Researcher: The target is a response regulator from Methylobacterium, possibly just one domain of it.

Target sequence: MREAERIEILLAEDEPLARMAAAQALSAVGLEVIQASDATQALAILAERETVRVLVTDIVMPSGTVNGYQLAAMIAVRWPQIRILIVSGADRPQPGELPLGVGFLAKPWTGPDLADAVLALVERQNLRA

Starting binder, a 63-residue minibinder: MDFEDILEELAEKAKGSPELMDLVDALEDVVEEYEKGKLRGMSYKQLKNIVKSVQKEVEEYAQ

Backbone model:
Amino acid sequence: MREAERIEILLAEDEPLARMAAAQALSAVGLEVIQASDATQALAILAERETVRVLVTDIVMPSGTVNGYQLAAMIAVRWPQIRILIVSGADRPQPGELPLGVGFLAKPWTGPDLADAVLALVERQNLRA
Amino acid sequence: MDFEDILEELAEKAKGSPELMDLVDALEDVVEEYEKGKLRGMSYKQLKNIVKSVQKEVEEYAQ
């Protein structure tokens, strides 16, 4: 059975240029990217799509009131199979604030670094299969 | 804080918006799991802040 590597990445980033740059970096390595501009859109997308494997979320998303930590916490409860990558410049998570298996990528990131971090999360899921 | 009353009010305000209903549903799941003691890494303060953030989001989107 050929899985077309329909690994879907949900990208939650409220800044349009950063969102486009991240989406392009992930697409360049064969990942399908679904873009959300805030946590509300991200959750709505997940409610409609069972195929999302990884959430990439910025912590600070000023266009809404739910931040990336809070989004990650809600997703971890409702979709525990989804792996999560938190992206942050200044607000490092405290030990124990994130569910187990949540990844972290510091800003500024390069396209290759972002793609590598996401692929590492995907590879762990695939090894379990 | 009476999370049950807050959740009922949020669900009423979110009616007519599938996106807001999804947000409220996700919050309900978090509150339920917290009350069952299944979210050992989450403090009451963290839960309260999530509820307040969702309340504000619903009010801003429902305008």

Where does the binder sit?

Modeller: Its second and third helices cover a helical patch of the target that includes L43, A44, M74, V77 and R78, along with loop residues D38, T65 and V66. All structures and outcomes here are computed estimates that only experiments could confirm. Each mutant is compared with the parent, the best design so far.

Researcher: What about V30F, L39Y, K56S and Y61V? Binder V30 rests on target M74 and V77, L39 on V77 and K56 on T65, while Y61 hydrogen-bonds to D38.

Modeller: The set is predicted to be very harmful, leaving no reliable pose. The new aromatic rings may crowd target V77, but no change can be blamed individually.

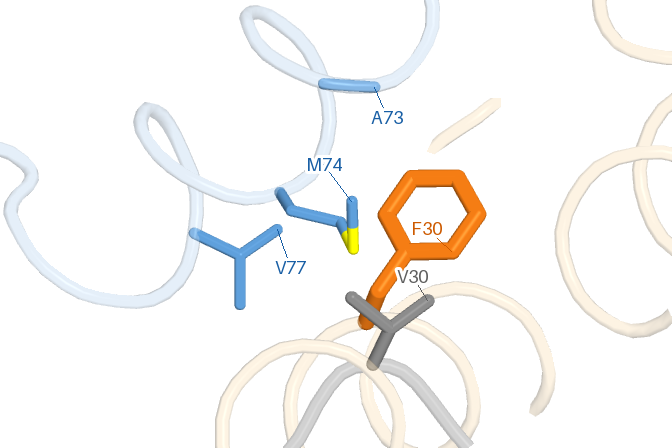
V30F near target A73, M74 and V77, with the old side chain gray, the new one orange and target residues blue. The close-ups each come from a single predicted structure, whose polar contacts are dashed; some don't hold up in repeat predictions, and the text doesn't count them.

Researcher: And D29S, E33R, E57F and E60P? Binder D29 forms a salt bridge with target R78, and E33 touches V77. E57 hydrogen-bonds to T40 and T65, near the like-charged D38, and E60 grazes T65.

Modeller: These are predicted to be severely harmful, and the binder's placement becomes uncertain. Plausibly the salt bridge and side-chain hydrogen bonds are missed, and proline may disrupt the third helix.

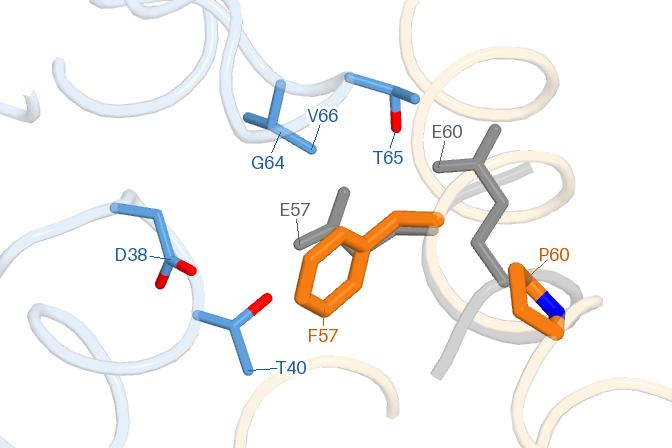
E57F and E60P laid onto the parent's pose, near target D38, T40 and T65.

Researcher: Take G41V, I50F, E57N and Y61I. Binder G41 skims target G96, I50 lies against Q70 and M74, and E57 and Y61 make the hydrogen bonds already described.

Modeller: The mutant is predicted to be very harmful, with no trustworthy complex. Asparagine may be too short to replace the glutamate, or phenylalanine too bulky for its spot.

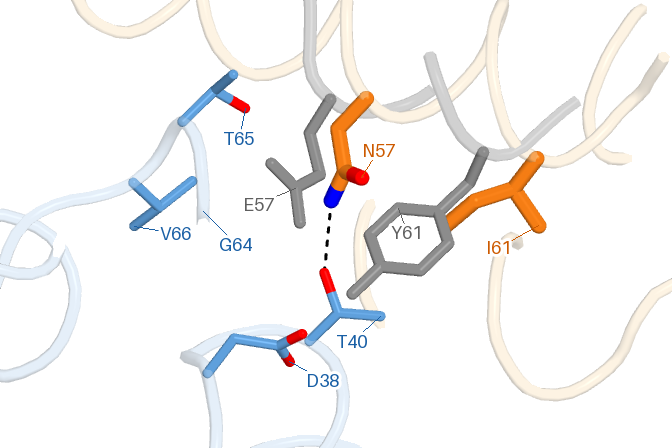
E57N and Y61I beside target D38, T40 and T65.

Researcher: How about I50L alone, at the binder position touching target Q70 and M74?

Modeller: That is predicted to be helpful, and it becomes the parent. Leucine keeps both neighbours, while binder L39 loosens from target V77. The contacts don't explain the gain, though leucine generally suits helices better than isoleucine does.

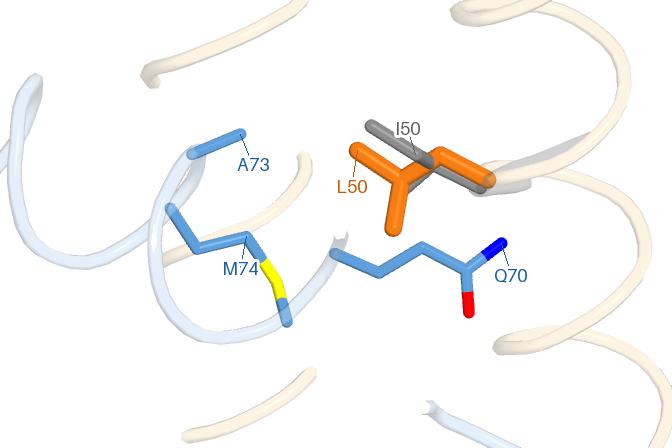
I50L beside target Q70, A73 and M74.

Researcher: What of R40Q, L50N and Y61L? Binder L50 meets target Q70 and M74, while R40 only brushes L100 and Y61 now only brushes D38.

Modeller: Together they are predicted to be harmful. Binder Q40 still brushes target L100, N50 keeps Q70 but loses M74, and L61 has no lasting partner. Less nonpolar cover on M74 may contribute, as may asparagine's poor fit to a helix.

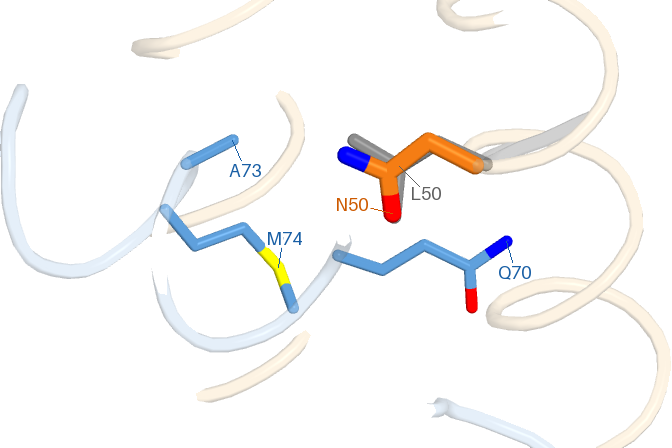
L50N beside target Q70, A73 and M74.

Researcher: Consider L23F, A26L, R40H and K56R. Binder L23 and A26 both nestle against target L43 and M74, R40 grazes L100, and K56 leans on T65.

Modeller: The combination is predicted to be strongly harmful, and no dependable pose emerges. Enlarging two residues that face the same nonpolar patch could push the helix away.

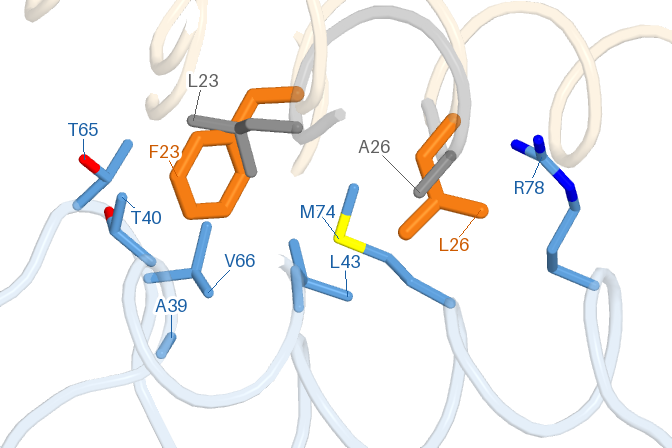
L23F and A26L near target L43, V66 and M74.

Researcher: And A26V, D29G, L39Y and E57S? Binder A26 sits on target L43 and M74, D29 pairs with R78, L39 skims V77, and E57 bonds to T40 and T65.

Modeller: This group is predicted to be very harmful, with no clear docking arrangement. Crowding at binder position 26, lost polar contacts and a flexible glycine in the helix are all possible causes.

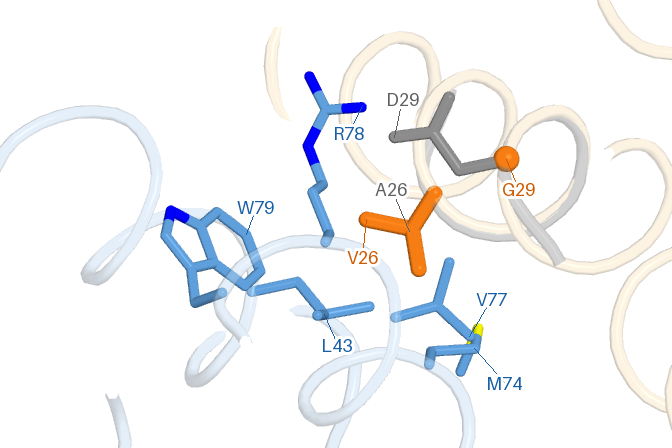
A26V and D29G laid onto the parent's pose, near target L43, M74 and R78.

Researcher: What happens with E19L, L23H and E60M? Binder E19 touches target A44, L23 touches L43 and M74, and E60 brushes T65.

Modeller: They are predicted to be harmful. Binder L19 shifts to target T40, and M60 still brushes T65. H23 hydrogen-bonds to T40 and meets L43 and V66, but leaves M74. Binder D22 trades A44 for L43, which A26 loses. The new bond may not repay that disturbed nonpolar packing.

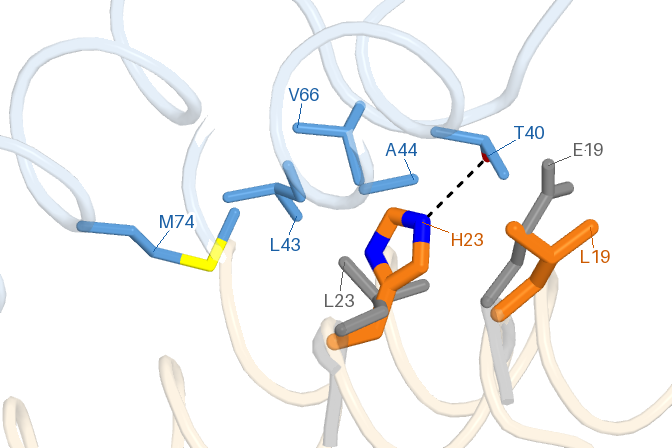
L23H and E19L near target T40, L43, A44 and M74.

Researcher: Suppose we combine V30L, L50I and K56A. Binder V30 contacts target M74 and V77, L50 contacts Q70 and M74, and K56 contacts T65.

Modeller: That is predicted to be harmless, with no real gain, so the parent stays. Binder L30 lies on target A73 and M74, I50 holds only Q70, and A56 still reaches T65. The long lysine therefore seems dispensable.

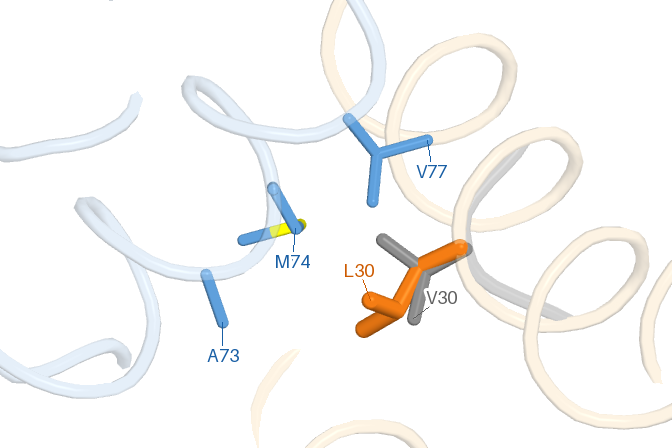
V30L against target A73, M74 and V77.

Researcher: And V30T, L50I and K56I, replacing those same residues with their same contacts?

Modeller: Here the prediction is very harmful. Binder T30 only grazes target M74 and V77, although I50 keeps Q70 and M74, I56 keeps T65, and L39 regains V77. The previous mutant also had L50I, so suspicion falls on polar threonine facing a nonpolar patch, or on branched isoleucine at 56.

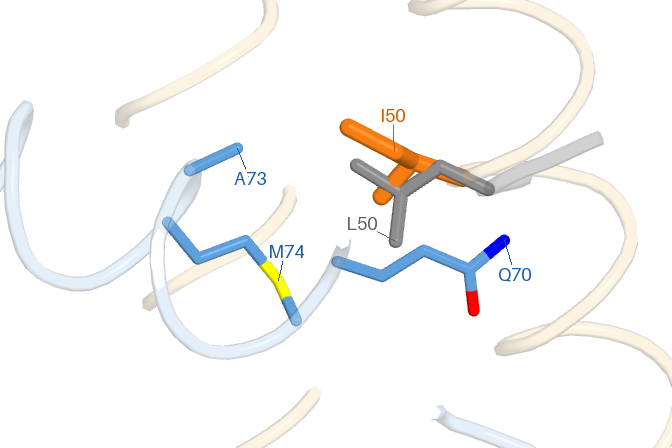
L50I beside target Q70, A73 and M74.

Researcher: What about S53A, K56A and Y61K? Binder S53 hydrogen-bonds to target T65 and Q70 and touches V66. K56 rests on T65, and Y61 brushes D38.

Modeller: These are predicted to be helpful, and all pass into the new parent. Binder K61 forms a salt bridge with target D38. A53 gives up the serine's side-chain bonds but keeps its backbone bond to T65 and its contact with V66. A56 stays on T65, and E19 picks up T40. The charge pair and helix-favoring alanines could both contribute.

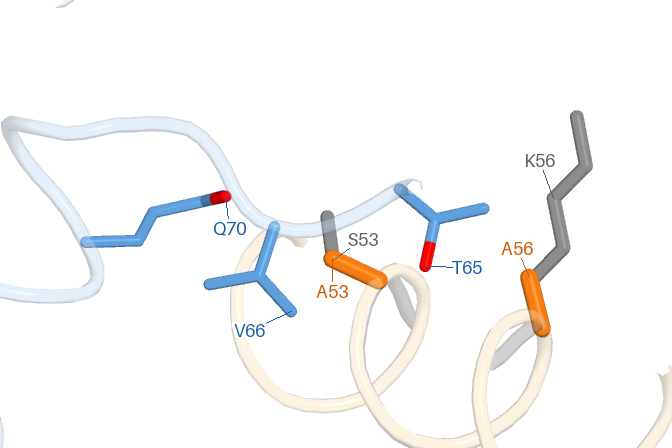
S53A and K56A near target T65, V66 and Q70.

Researcher: And D22A alone? Binder D22 currently lies against target A44 and A47.

Modeller: It is predicted to be harmless, but isn't kept. Alanine retains target A44 without A47, and binder E19 slips off T40. The aspartate's charge apparently matters little beside these alanines.

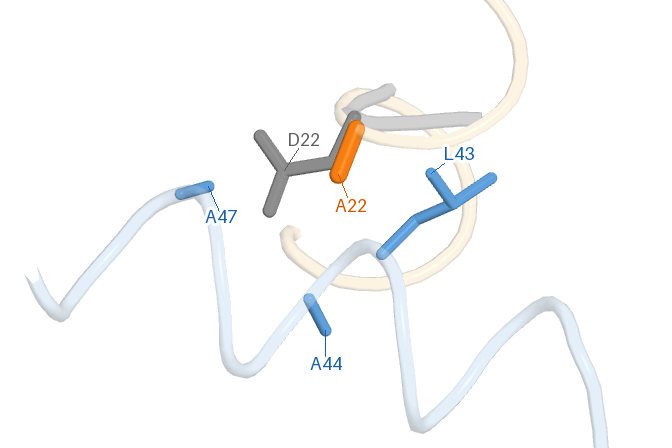
D22A near target L43, A44 and A47.

Researcher: What does V30L do alone, where the binder's valine touches target M74 and V77?

Modeller: The change is predicted to be neutral, leaving the parent in place. Leucine keeps both partners and adds target A73, so extra contact needn't bring a benefit.

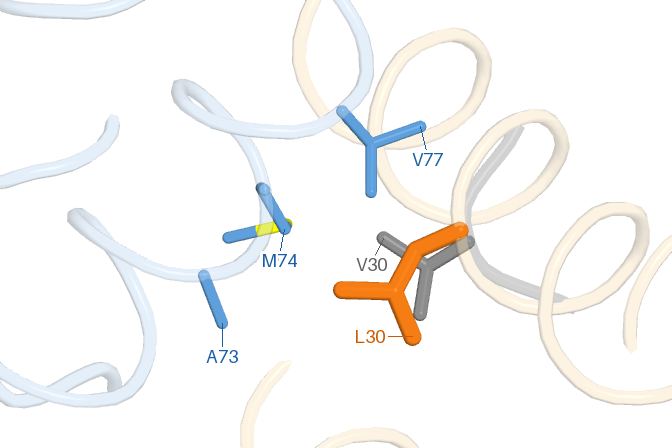
V30L beside target A73, M74 and V77.

Researcher: And V30L with G41N, L50T and E60M? Binder V30 meets target M74 and V77, and L50 meets Q70 and M74. G41 skims Y69 and G96, and E60 skims T65.

Modeller: This mutant is predicted to be helpful and becomes the parent. Binder L30 covers target A73 and M74, N41 settles on G96, and M60 brushes S63 and G64. T50 keeps only Q70, but V54 now reaches M74, perhaps compensating. Since V30L alone was neutral, the gain seems to need at least one of its companions.

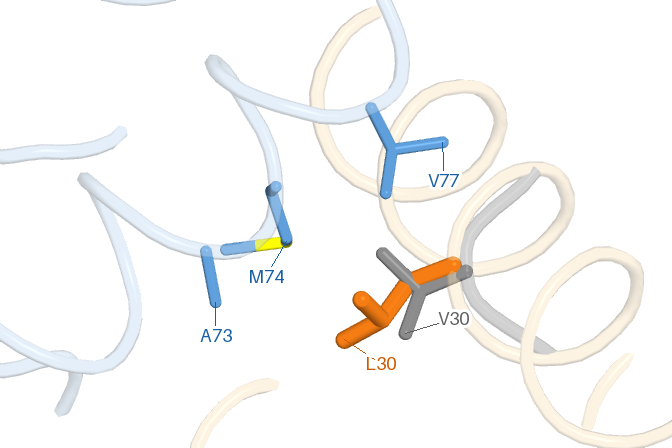
V30L near target A73, M74 and V77.

Researcher: How do D22E, A26R, E33Q and A56V fare? Binder D22 touches target A44 and A47, A26 touches L43 and M74, E33 touches V77, and A56 touches T65.

Modeller: They are predicted to be very harmful, yielding no credible pose. Arginine is a likely culprit, bringing bulk and positive charge to a nonpolar spot near target R78, though it isn't tested alone.

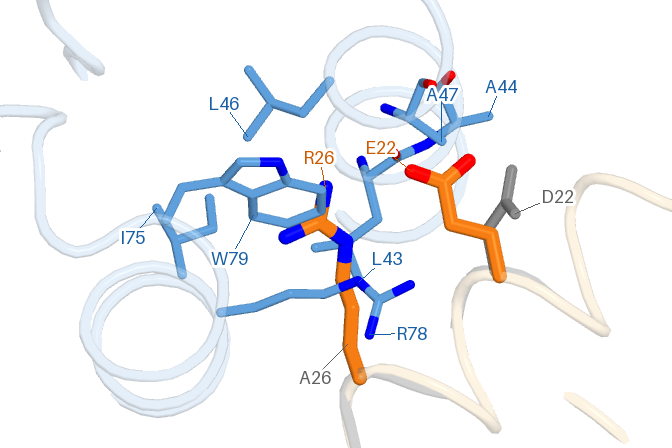
A26R and D22E laid onto the parent's pose, near target L43, A47 and R78.

Researcher: And I6T, E33S, N49G and A56E? Binder I6 has no lasting target partner, E33 rests on target V77, N49 grazes Q70, and A56 rests on T65.

Modeller: The set is predicted to be harmless without improving on the parent. Each position keeps its previous contact or lack of one, though binder L39 lets go of target V77. These positions appear fairly tolerant.

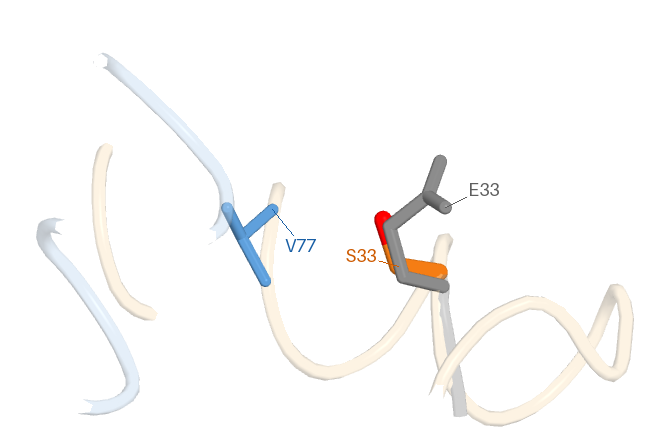
E33S beside target V77.

Researcher: Which design is best overall?

Modeller: The current parent, carrying V30L, G41N, I50T, S53A, K56A, E60M and Y61K relative to the start. It is predicted to be far better, with a confidently modelled interface.

Final sequence: MDFEDILEELAEKAKGSPELMDLVDALEDLVEEYEKGKLRNMSYKQLKNTVKAVQAEVEMKAQ

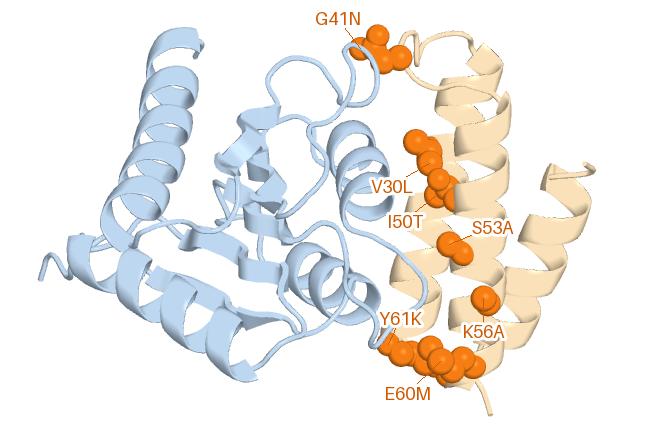
The final complex, with the target pale blue, the binder pale orange and side chains that differ from the start as orange spheres.

Researcher: So what does this target want from a binder?

Modeller: The predictions favor fitted nonpolar cover over target L43, A73 and M74: leucine at binder position 23, alanine at 26, and valine or leucine at 30, supported by V54. Leucine suits position 50, and threonine works there in the final combination. Around that core, they favor binder D29 pairing with target R78, K61 pairing with D38, E57 hydrogen-bonding to T40 and T65, and a small A53 against the target loop. Binder positions 22 and 33 tolerate smaller side chains, and 56 accepts lysine, alanine or glutamate.

The predictions argue against enlarging binder A26, replacing D29 or E57, and putting rings or polar side chains at 23 and 30. Those warnings all come from mutants with several changes, so each remains an inference.